Student: The target is a DUF4251 domain-containing protein from Maribacter sp.

Target sequence: MLFKKTLLVYLLMGFVTIGNAQSKAERKKEKAEKALAAYNEFKSLVDSGSYIFKADWVTTAKGRSINIQSGNYHLKVEDGKAEGSLPYFGVSQSAGYGQAAGIAFNADTRDYKVKYNDKKRRATINMNIDAKDEKLQIIMNASAGGSSISVSSSRRNSIRYNGMITKL

Starting nanobody, numbered sequentially along the chain: QVQLQESGGGLVQAGGSLRLSCAASGSDARLKRSGWYRQAPGKQRELLASINGDGDTNYADSVKDRFTISRDNAKNTVYLQINSLKPEDTAVYYCNSLIRTGSYESELYWGQGTQVTVSS

A model of the two together, with the target as the first chain:
């Protein structure tokens, strides 16, 4: 009688373990499906050619990171044009966070290119911009969860920003 | 490589119509998003209409009742039907397209433009 009850307990414990494993696998599958759906929506946003990168942080060429969320800094891409307002921090200093004239432009893009990495669920976006007094190369490494841009300039040291891409 | 070529412009009487075409050539490219623009002398280029890969369209308010954008994916061609033309519509008309150029790559291309002249 005791052995029969013990076997029944082991069978019930095994049954619960199997049920929990199936529930875990189901939750993992749903999470993966949501991540893929978010990535597909992100690709659709990028493919639309109409989005805004909102800059939260800047990293200078010397490696200093500065929070810039309050400044409404951005790179807007719309229909083959790019409009940007980004702070620049370089060798010399000025009052506040802007030591030199910021990076500002509103111009057509050249050599605009998107490359997707479906495995990592990221995109690399390249564009060249002829601003008034400088030539810019912008490389964006973007995802649904976070994005960075690197700005190379013909007149000043390269600089990097971190932020998010959203719908216009 | 991939090229965009506009056609269908020309001289037209006020009240007339034209169909502009923008054909992609040079590969098995798939169009993702396309737009039609115009630029009159001394003015900035303006977006008139766009169409995305799903066929969703968007129009500038100034033209939404007169212009129609469409796409023929089999021909890799985007059209702009421009009706009830006015002298103020006189401009160079441009297309652009974000075009898939590889398994994971897309590039933005611009056409060279086609002249539309509307006489009164």
């Amino acid at each position: 009688m005791l052995f029969k009850k013990t076997l029944l307990v082991y069978l019930l414990m095994g049954f619960v373990t199997i049920g929990n494993a199936q529930s875990k696998a189901e939750r993992k599958k749903e999470k993966a499906e949501k991540a893929l759906a978010a990535y597909n929506e992100f690709k659709s946003l990028v493919d639309s050619g109409s989005y805004i990168f909102k800059a939260d942080w800047v990293t200078t060429a010397k490696g200093r990171s500065i929070n810039i969320q309050s400044g409404n800094y951005h790179l807007k891409v719309e229909d083959g044009k790019a409009e940007g307002s980004l702070p620049y921090f370089g060798v010399s200093q000025s009052a506040g966070y802007g030591q030199a004239a910021g990076i500002a432009f509103n111009a057509d893009t050249r050599d605009y290119k998107v490359k997707y990495n479906d495995k990592k669920r990221r995109a690399t976006i390249n564009m060249n911009i002829d601003a008034k007094d400088e030539k810019l190369q912008i490389i964006m490494n973007a995802s649904a969860g976070g994005s960075s841009i690197s700005v190379s300039s013909s007149r000043r040291n390269s600089i990097r920003y971190n932020g998010m891409i959203t719908k216009l | 490589q991939v090229q965009l070529q506009e056609s269908g412009g020309g001289l037209v009487q006020a009240g007339g119509s034209l169909r502009l075409s923008c054909a992609a050539s040079g590969s098995d490219a798939r169009l993702k998003r396309s737009g039609w623009y115009r630029q009159a002398p001394g003015k900035q280029r303006e977006l008139l209409a766009s169409i995305n890969g799903d066929g969703d369209t968007n129009y500038a308010d100034s033209v939404k009742d007169r212009f129609t954008i469409s796409r023929d994916n089999a021909k890799n061609t985007v059209y702009l039907q421009i009706n009830s033309l006015k002298p103020e519509d006189t401009a160079v008309y441009y297309c652009n397209s974000l075009i898939r150029t590889g398994s994971y790559e897309s590039e933005l291309y611009w056409g060279q433009g086609t002249q539309v002249t509307v006489s009164s």

Tutor: Every structure and binding outcome here is a prediction from modeled complexes, and none is measured.

Student: What happens with K32H, R33Y and L108I together?

Tutor: Computed binding goes down sharply, so the starting design remains our template. In its CDR1, Lys32 forms a salt bridge with target Asp47, while Arg33 pairs with target Asp79 and hydrogen-bonds to Ser48. In CDR3, Leu108 lies against target Tyr112, their backbones hydrogen-bonded. The candidate has no reliable pose. Removing positive charges beside those aspartates may matter, but the three changes can't be separated.

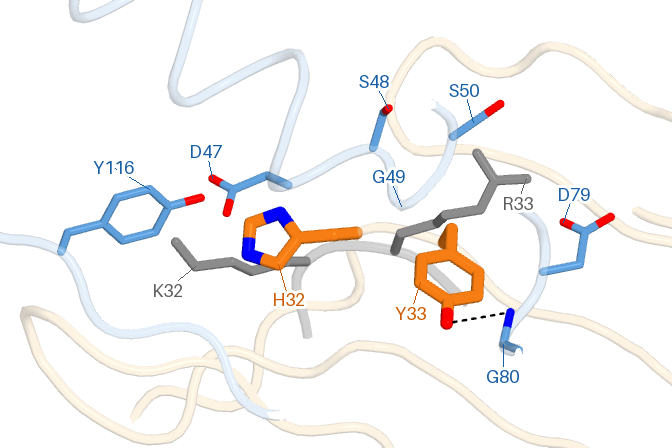
R33Y and K32H near target Asp47, Ser48 and Asp79, with old side chains gray, new ones orange and target residues blue. Only one of the repeated predictions is pictured each time, with dashes for its possible hydrogen bonds; some don't hold up in repeat predictions, and the text doesn't count them.

Student: What about S106V alone, in CDR3?

Tutor: It is predicted to strengthen binding and becomes the template. Serine and valine make the same backbone hydrogen bond to Val114, in a target strand. Elsewhere, binder Leu108 gains contact with target Gly80, and binder Leu98 leaves target Asp47. Valine branches at its beta carbon and favors an extended backbone, so it may prepare CDR3 to lie along that strand.

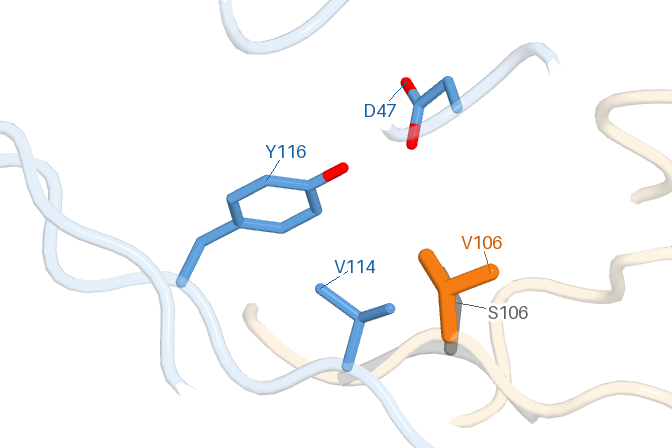
S106V with target Asp47, Val114 and Tyr116.

Student: How do N58D, Y104T and E107R fare?

Tutor: Together they are predicted to be neutral, and the template stays. Position 58, in CDR2, has no lasting target contact either way. Thr104 keeps the backbone bond to target Tyr116 but loses the tyrosine's packing against Tyr116 and Asp118. Arg107 rests on target Lys113 as the glutamate did, though it brings like charges together. Either these differences matter little or they offset one another.

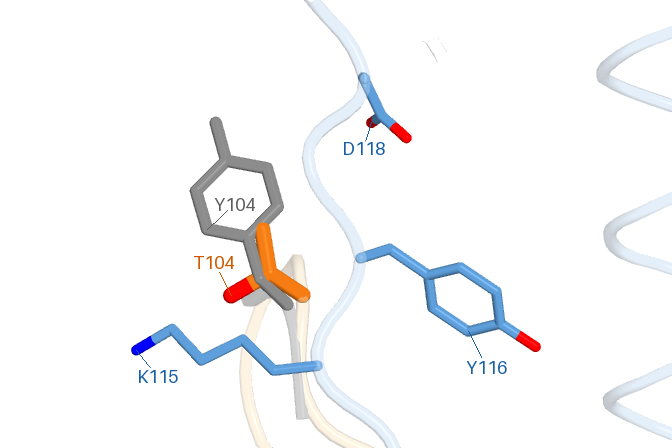
Y104T beside target Lys115, Tyr116 and Asp118.

Student: And K32L with R33K?

Tutor: This candidate comes out ahead in the prediction, and both changes enter the template. Leu32 still touches target Asp47, without the salt bridge, and Arg100 in the binder's CDR3 now pairs with that aspartate. Lys33 keeps the bridge to target Asp79, trading contact with Ser48 for a hydrogen bond to Ser50. Both aspartates thus have positive partners, perhaps better placed ones, though this candidate can't show which change helps.

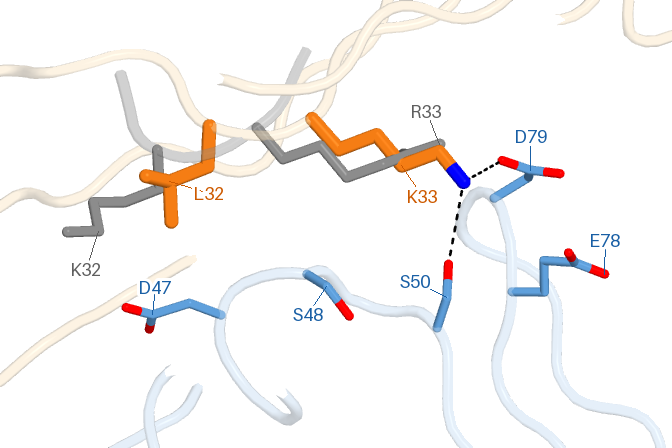
K32L and R33K near target Asp47, Ser48, Ser50 and Asp79.

Student: What do L32Y, Y104E and V106W do?

Tutor: They make the nanobody far less likely to bind, by the model, and we keep the template. There, Leu32 touches target Asp47, Tyr104 packs against target Tyr116 and Asp118, and Val106 bonds to the backbone of target Val114. The candidate's placement is too uncertain to give new contacts. Large rings at 32 and 106 could crowd the interface, and Glu104 could repel Asp118, but these are guesses.

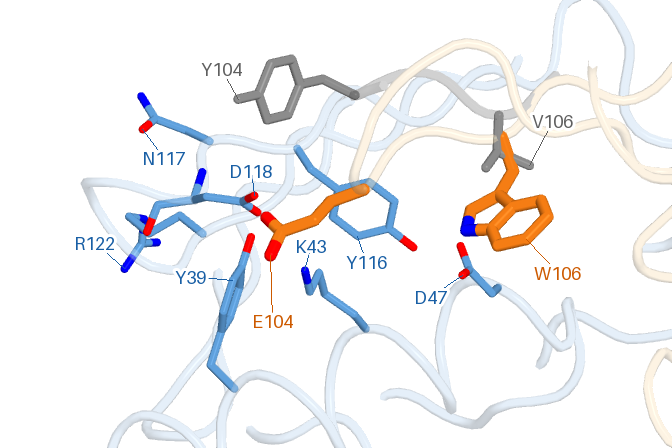
V106W and Y104E laid onto the template's pose, near target Tyr39, Lys43, Asp47, Tyr116 and Asp118.

Student: How about G53A, G102S and Y104T?

Tutor: Computed binding goes up, and all three are carried forward. Thr104 keeps both the backbone bond and the packing with target Tyr116, while giving up Asp118. Positions 53 in CDR2 and 102 in CDR3 make no persistent target contact before or after, so the contacts don't explain the gain. Replacing glycines may stiffen the loops, and threonine suits a strand. Y104T was also in a neutral candidate, so it can't simply take the credit.

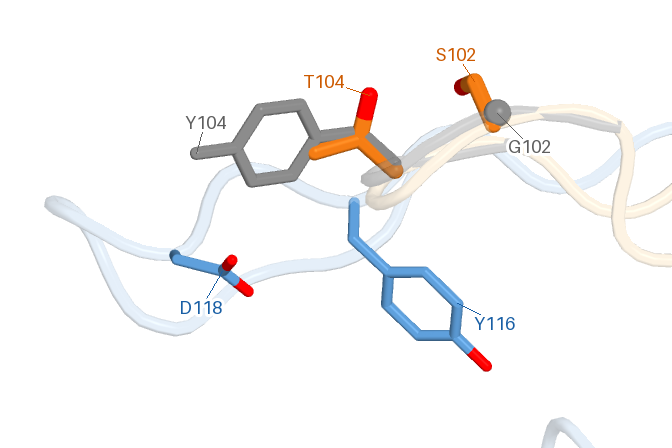
Y104T and G102S with target Tyr116 and Asp118.

Student: What follows from R100P and E105F?

Tutor: The pair is predicted to be strongly deleterious, leaving the template as it is. Pro100 loses the arginine's salt bridge to target Asp47 and makes no stable contact in its place. Phe105 lies against target Lys113 and Lys115, as the glutamate did, but can't pair with Lys113's charge. Binder Glu107 also loses its bridge to Lys113, and Thr104 its packing on target Tyr116. Lost charge pairs could be responsible, as could proline constraining CDR3.

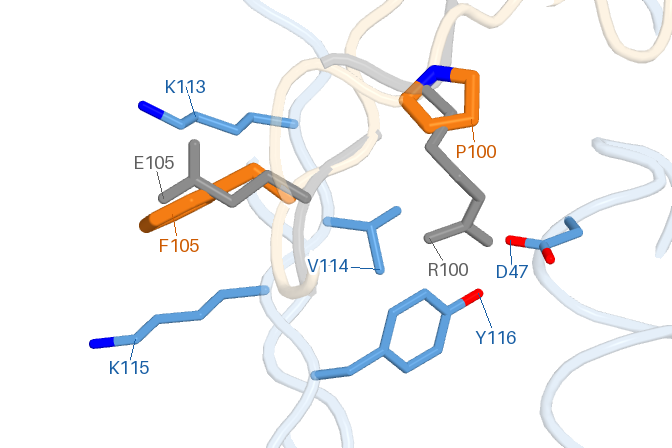
E105F and R100P near target Asp47, Lys113 and Lys115.

Student: What about V106A?

Tutor: It is predicted to weaken binding, so Val106 stays. Alanine keeps the backbone bond to target Val114, and binder Leu98 regains contact with target Asp47, so no lost contact explains the drop. Valine now outranks both serine and alanine in the predictions, which fits the idea that a branched, strand-favoring side chain supports this pairing.

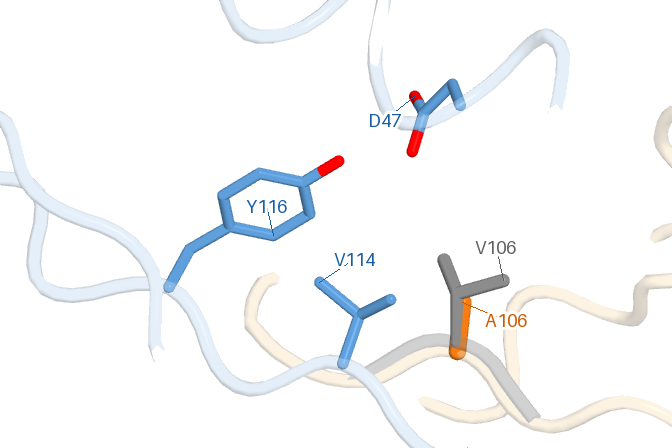
V106A with target Asp47, Val114 and Tyr116.

Student: And E105Y by itself?

Tutor: Computed binding is about level, and the template keeps Glu105. Tyrosine preserves the packing against target Lys113 and Lys115, although binder positions 105 and 107 both lose their bridges to Lys113. Binder Thr104 shifts its packing from target Tyr116 to Lys115. A ring lying along the lysines' hydrocarbon stems seems an adequate substitute. That points suspicion at R100P in the candidate with Phe105, although phenylalanine and tyrosine aren't identical.

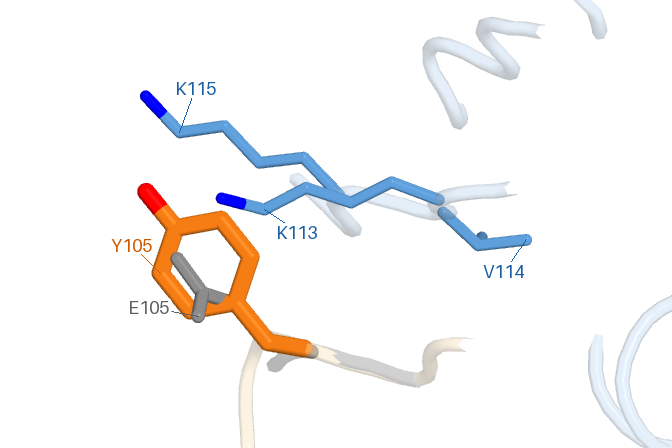
E105Y beside target Lys113, Val114 and Lys115.

Student: How do L98F and L108M compare with the template?

Tutor: They come out behind in the prediction, and both leucines stay. Phe98 keeps contact with target Tyr112 and also reaches Gly49 and Asp79. Met108 reproduces the leucine's packing on target Gly80 and Tyr112, along with its backbone bond. Binder Asn96 even gains a hydrogen bond to the backbone of target Asp79. The added contacts don't account for the decline; perhaps the leucines simply fit better around Tyr112.

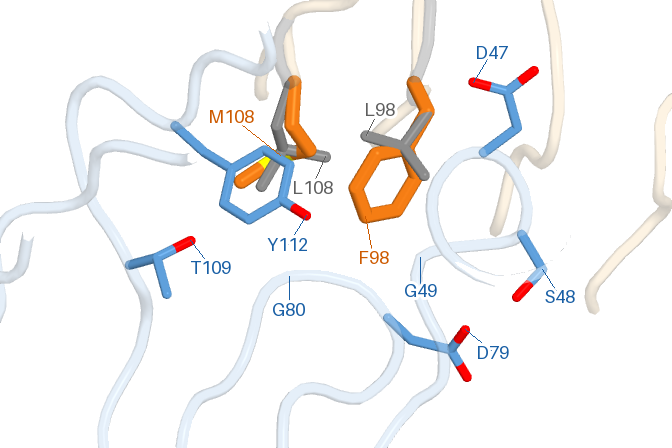
L98F and L108M near target Gly49, Asp79, Gly80 and Tyr112.

Student: What does L32K do?

Tutor: The nanobody becomes less likely to bind, by the model, so Leu32 is retained. Lysine touches target Asp47 and restores the original salt bridge, yet binder Thr104 loses its packing on target Tyr116 and binder Glu107 its bridge to target Lys113. With Arg100 already serving Asp47, another positive charge may add little and unsettle CDR3. This single change shows that the prediction prefers leucine to lysine here.

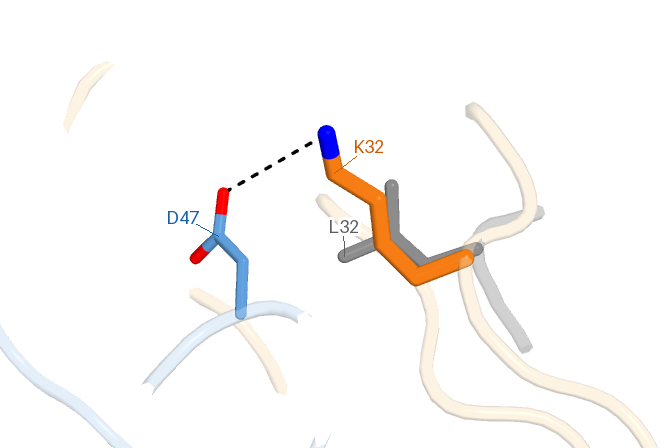
L32K beside target Asp47.

Student: What about E107I?

Tutor: It is predicted to be neutral, and the template is unchanged. Isoleucine gives up the glutamate's salt bridge to target Lys113 but still leans against that residue. The charge pair appears dispensable, possibly because binder Glu105 can also pair with Lys113.

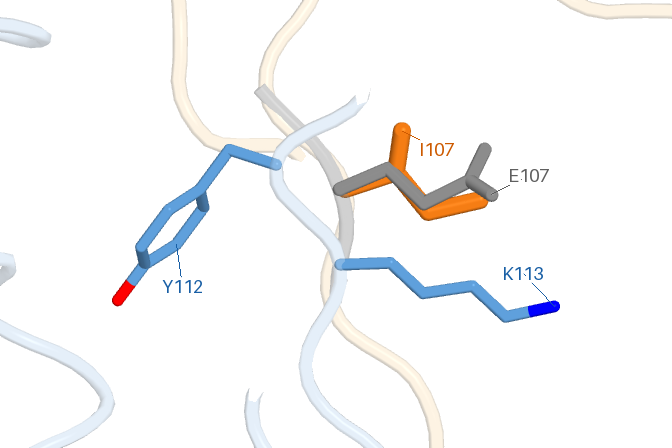
E107I with target Tyr112 and Lys113.

Student: And E107Q?

Tutor: Computed binding again holds steady, so we keep Glu107. Glutamine has nearly the same shape without the charge, and it retains the packing on target Lys113 while losing the bridge. Since acidic, neutral polar and hydrophobic side chains fare alike, this position seems tolerant.

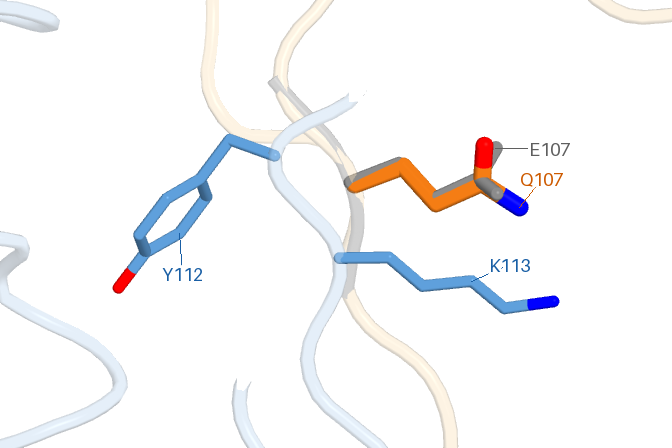
E107Q with target Tyr112 and Lys113.

Student: What happens with R100N and V106W?

Tutor: They are predicted to weaken binding greatly, and neither is kept. The template has Arg100 paired with target Asp47 and Val106 bonded to the backbone of target Val114, whereas the candidate settles into no dependable arrangement. Asparagine is short and uncharged, and tryptophan may be too bulky beside the strand. Both candidates with Trp106 lack a reliable pose, but each carries other changes.

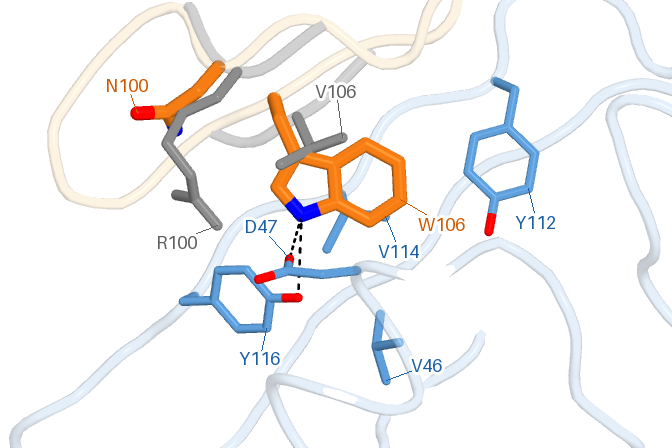
V106W and R100N near target Asp47, Tyr112, Val114 and Tyr116.

Student: How about N96D, L98M and L108R?

Tutor: Computed binding goes down, and the template stands. Binder Asn96 only grazes target Asp79 and Gly80, and Asp96 has no regular contact. Met98 meets target Tyr112 as leucine did. Arg108 preserves the leucine's contacts and adds hydrogen bonds to target Gly80 and Thr109. Those bonds may not repay the cost of drawing a charge out of water, or Asp96 may be repelled by Asp79. No one change can be blamed.

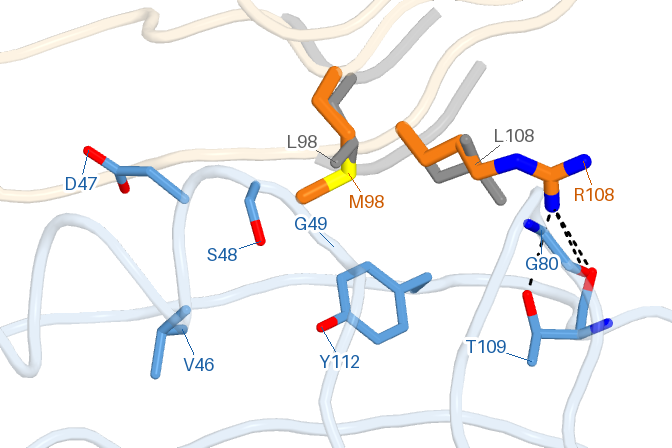
L108R and L98M near target Gly80, Thr109 and Tyr112.

Student: What do K33R, T104N and V106A give?

Tutor: That candidate comes out far behind in the prediction and is set aside. Arg33 keeps the bridge to target Asp79 and adds contact with Ser48. Asn104 and Ala106 retain their backbone bonds to target Tyr116 and Val114. However, binder Glu105 loses its packing on target Lys113, and Glu107 its bridge to it. The drop exceeds that of V106A alone, so the other changes probably contribute. Losing beta branching at both 104 and 106 may loosen the strand.

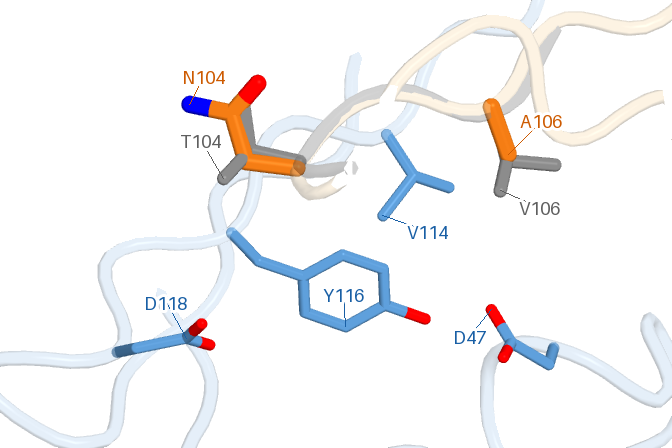
T104N and V106A with target Val114, Tyr116 and Asp118.

Student: And K33R with N96K and R100K?

Tutor: The combination is predicted to be deleterious, so the template is unaltered. Arg33 and Lys100 maintain the bridges to target Asp79 and Asp47, and Lys96 adds a hydrogen bond to Asp79's backbone. Binder Val106 gains packing on target Val114, while Glu105 loses it on target Lys113. These contacts offer no clear cause, though side-chain shape or crowded positive charges near Asp79 might matter.

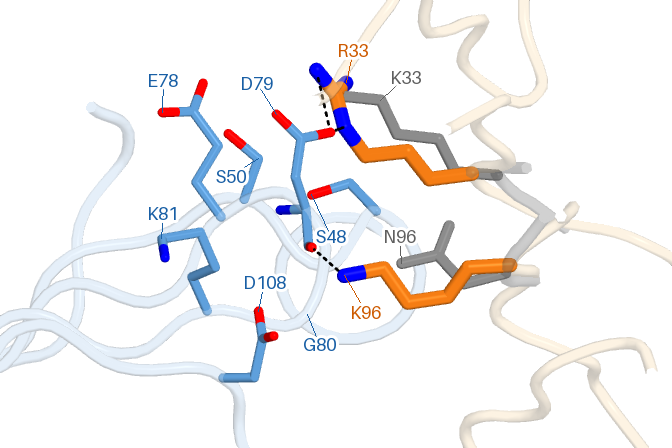
K33R and N96K near target Ser48, Asp79 and Gly80.

Student: Which design is best overall?

Tutor: The one carrying K32L, R33K, G53A, G102S, Y104T and S106V. It is far more likely to bind than the starting design, by the model, and its interface is predicted with confidence.

Final sequence: QVQLQESGGGLVQAGGSLRLSCAASGSDARLLKSGWYRQAPGKQRELLASINADGDTNYADSVKDRFTISRDNAKNTVYLQINSLKPEDTAVYYCNSLIRTSSTEVELYWGQGTQVTVSS

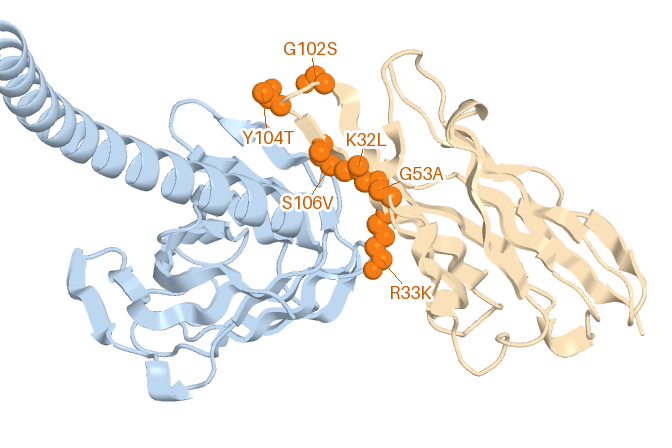
The whole final complex, with the target pale blue, the binder pale orange and side chains that differ from the start as orange spheres.

Student: What does this target want from a binder?

Tutor: The predictions favor an extended CDR3, with backbone bonds from binder positions 104, 106 and 108 to target Tyr116, Val114 and Tyr112. Beta-branched valine suits 106, and threonine fits at 104. Leucines at 98 and 108 cover target Tyr112. Positions 105 and 107 lie along target lysines, and either can give up its negative charge.

The favored design also gives target aspartates positive partners: Lys33 for Asp79, Arg100 for Asp47 and framework Arg45, never varied, for Asp108. Leucine is preferred at binder position 32, and the framework's Tyr37 and Leu47 add contacts with target Asp79.

The predictions argue against lysine at 32 and alanine or serine at 106. Less certainly, since these came in combinations, they discourage tryptophan at 106, losing the positive charge at 33 or 100, and replacing the leucines at 98 and 108. An added salt bridge or hydrogen bond is no guarantee of better computed binding.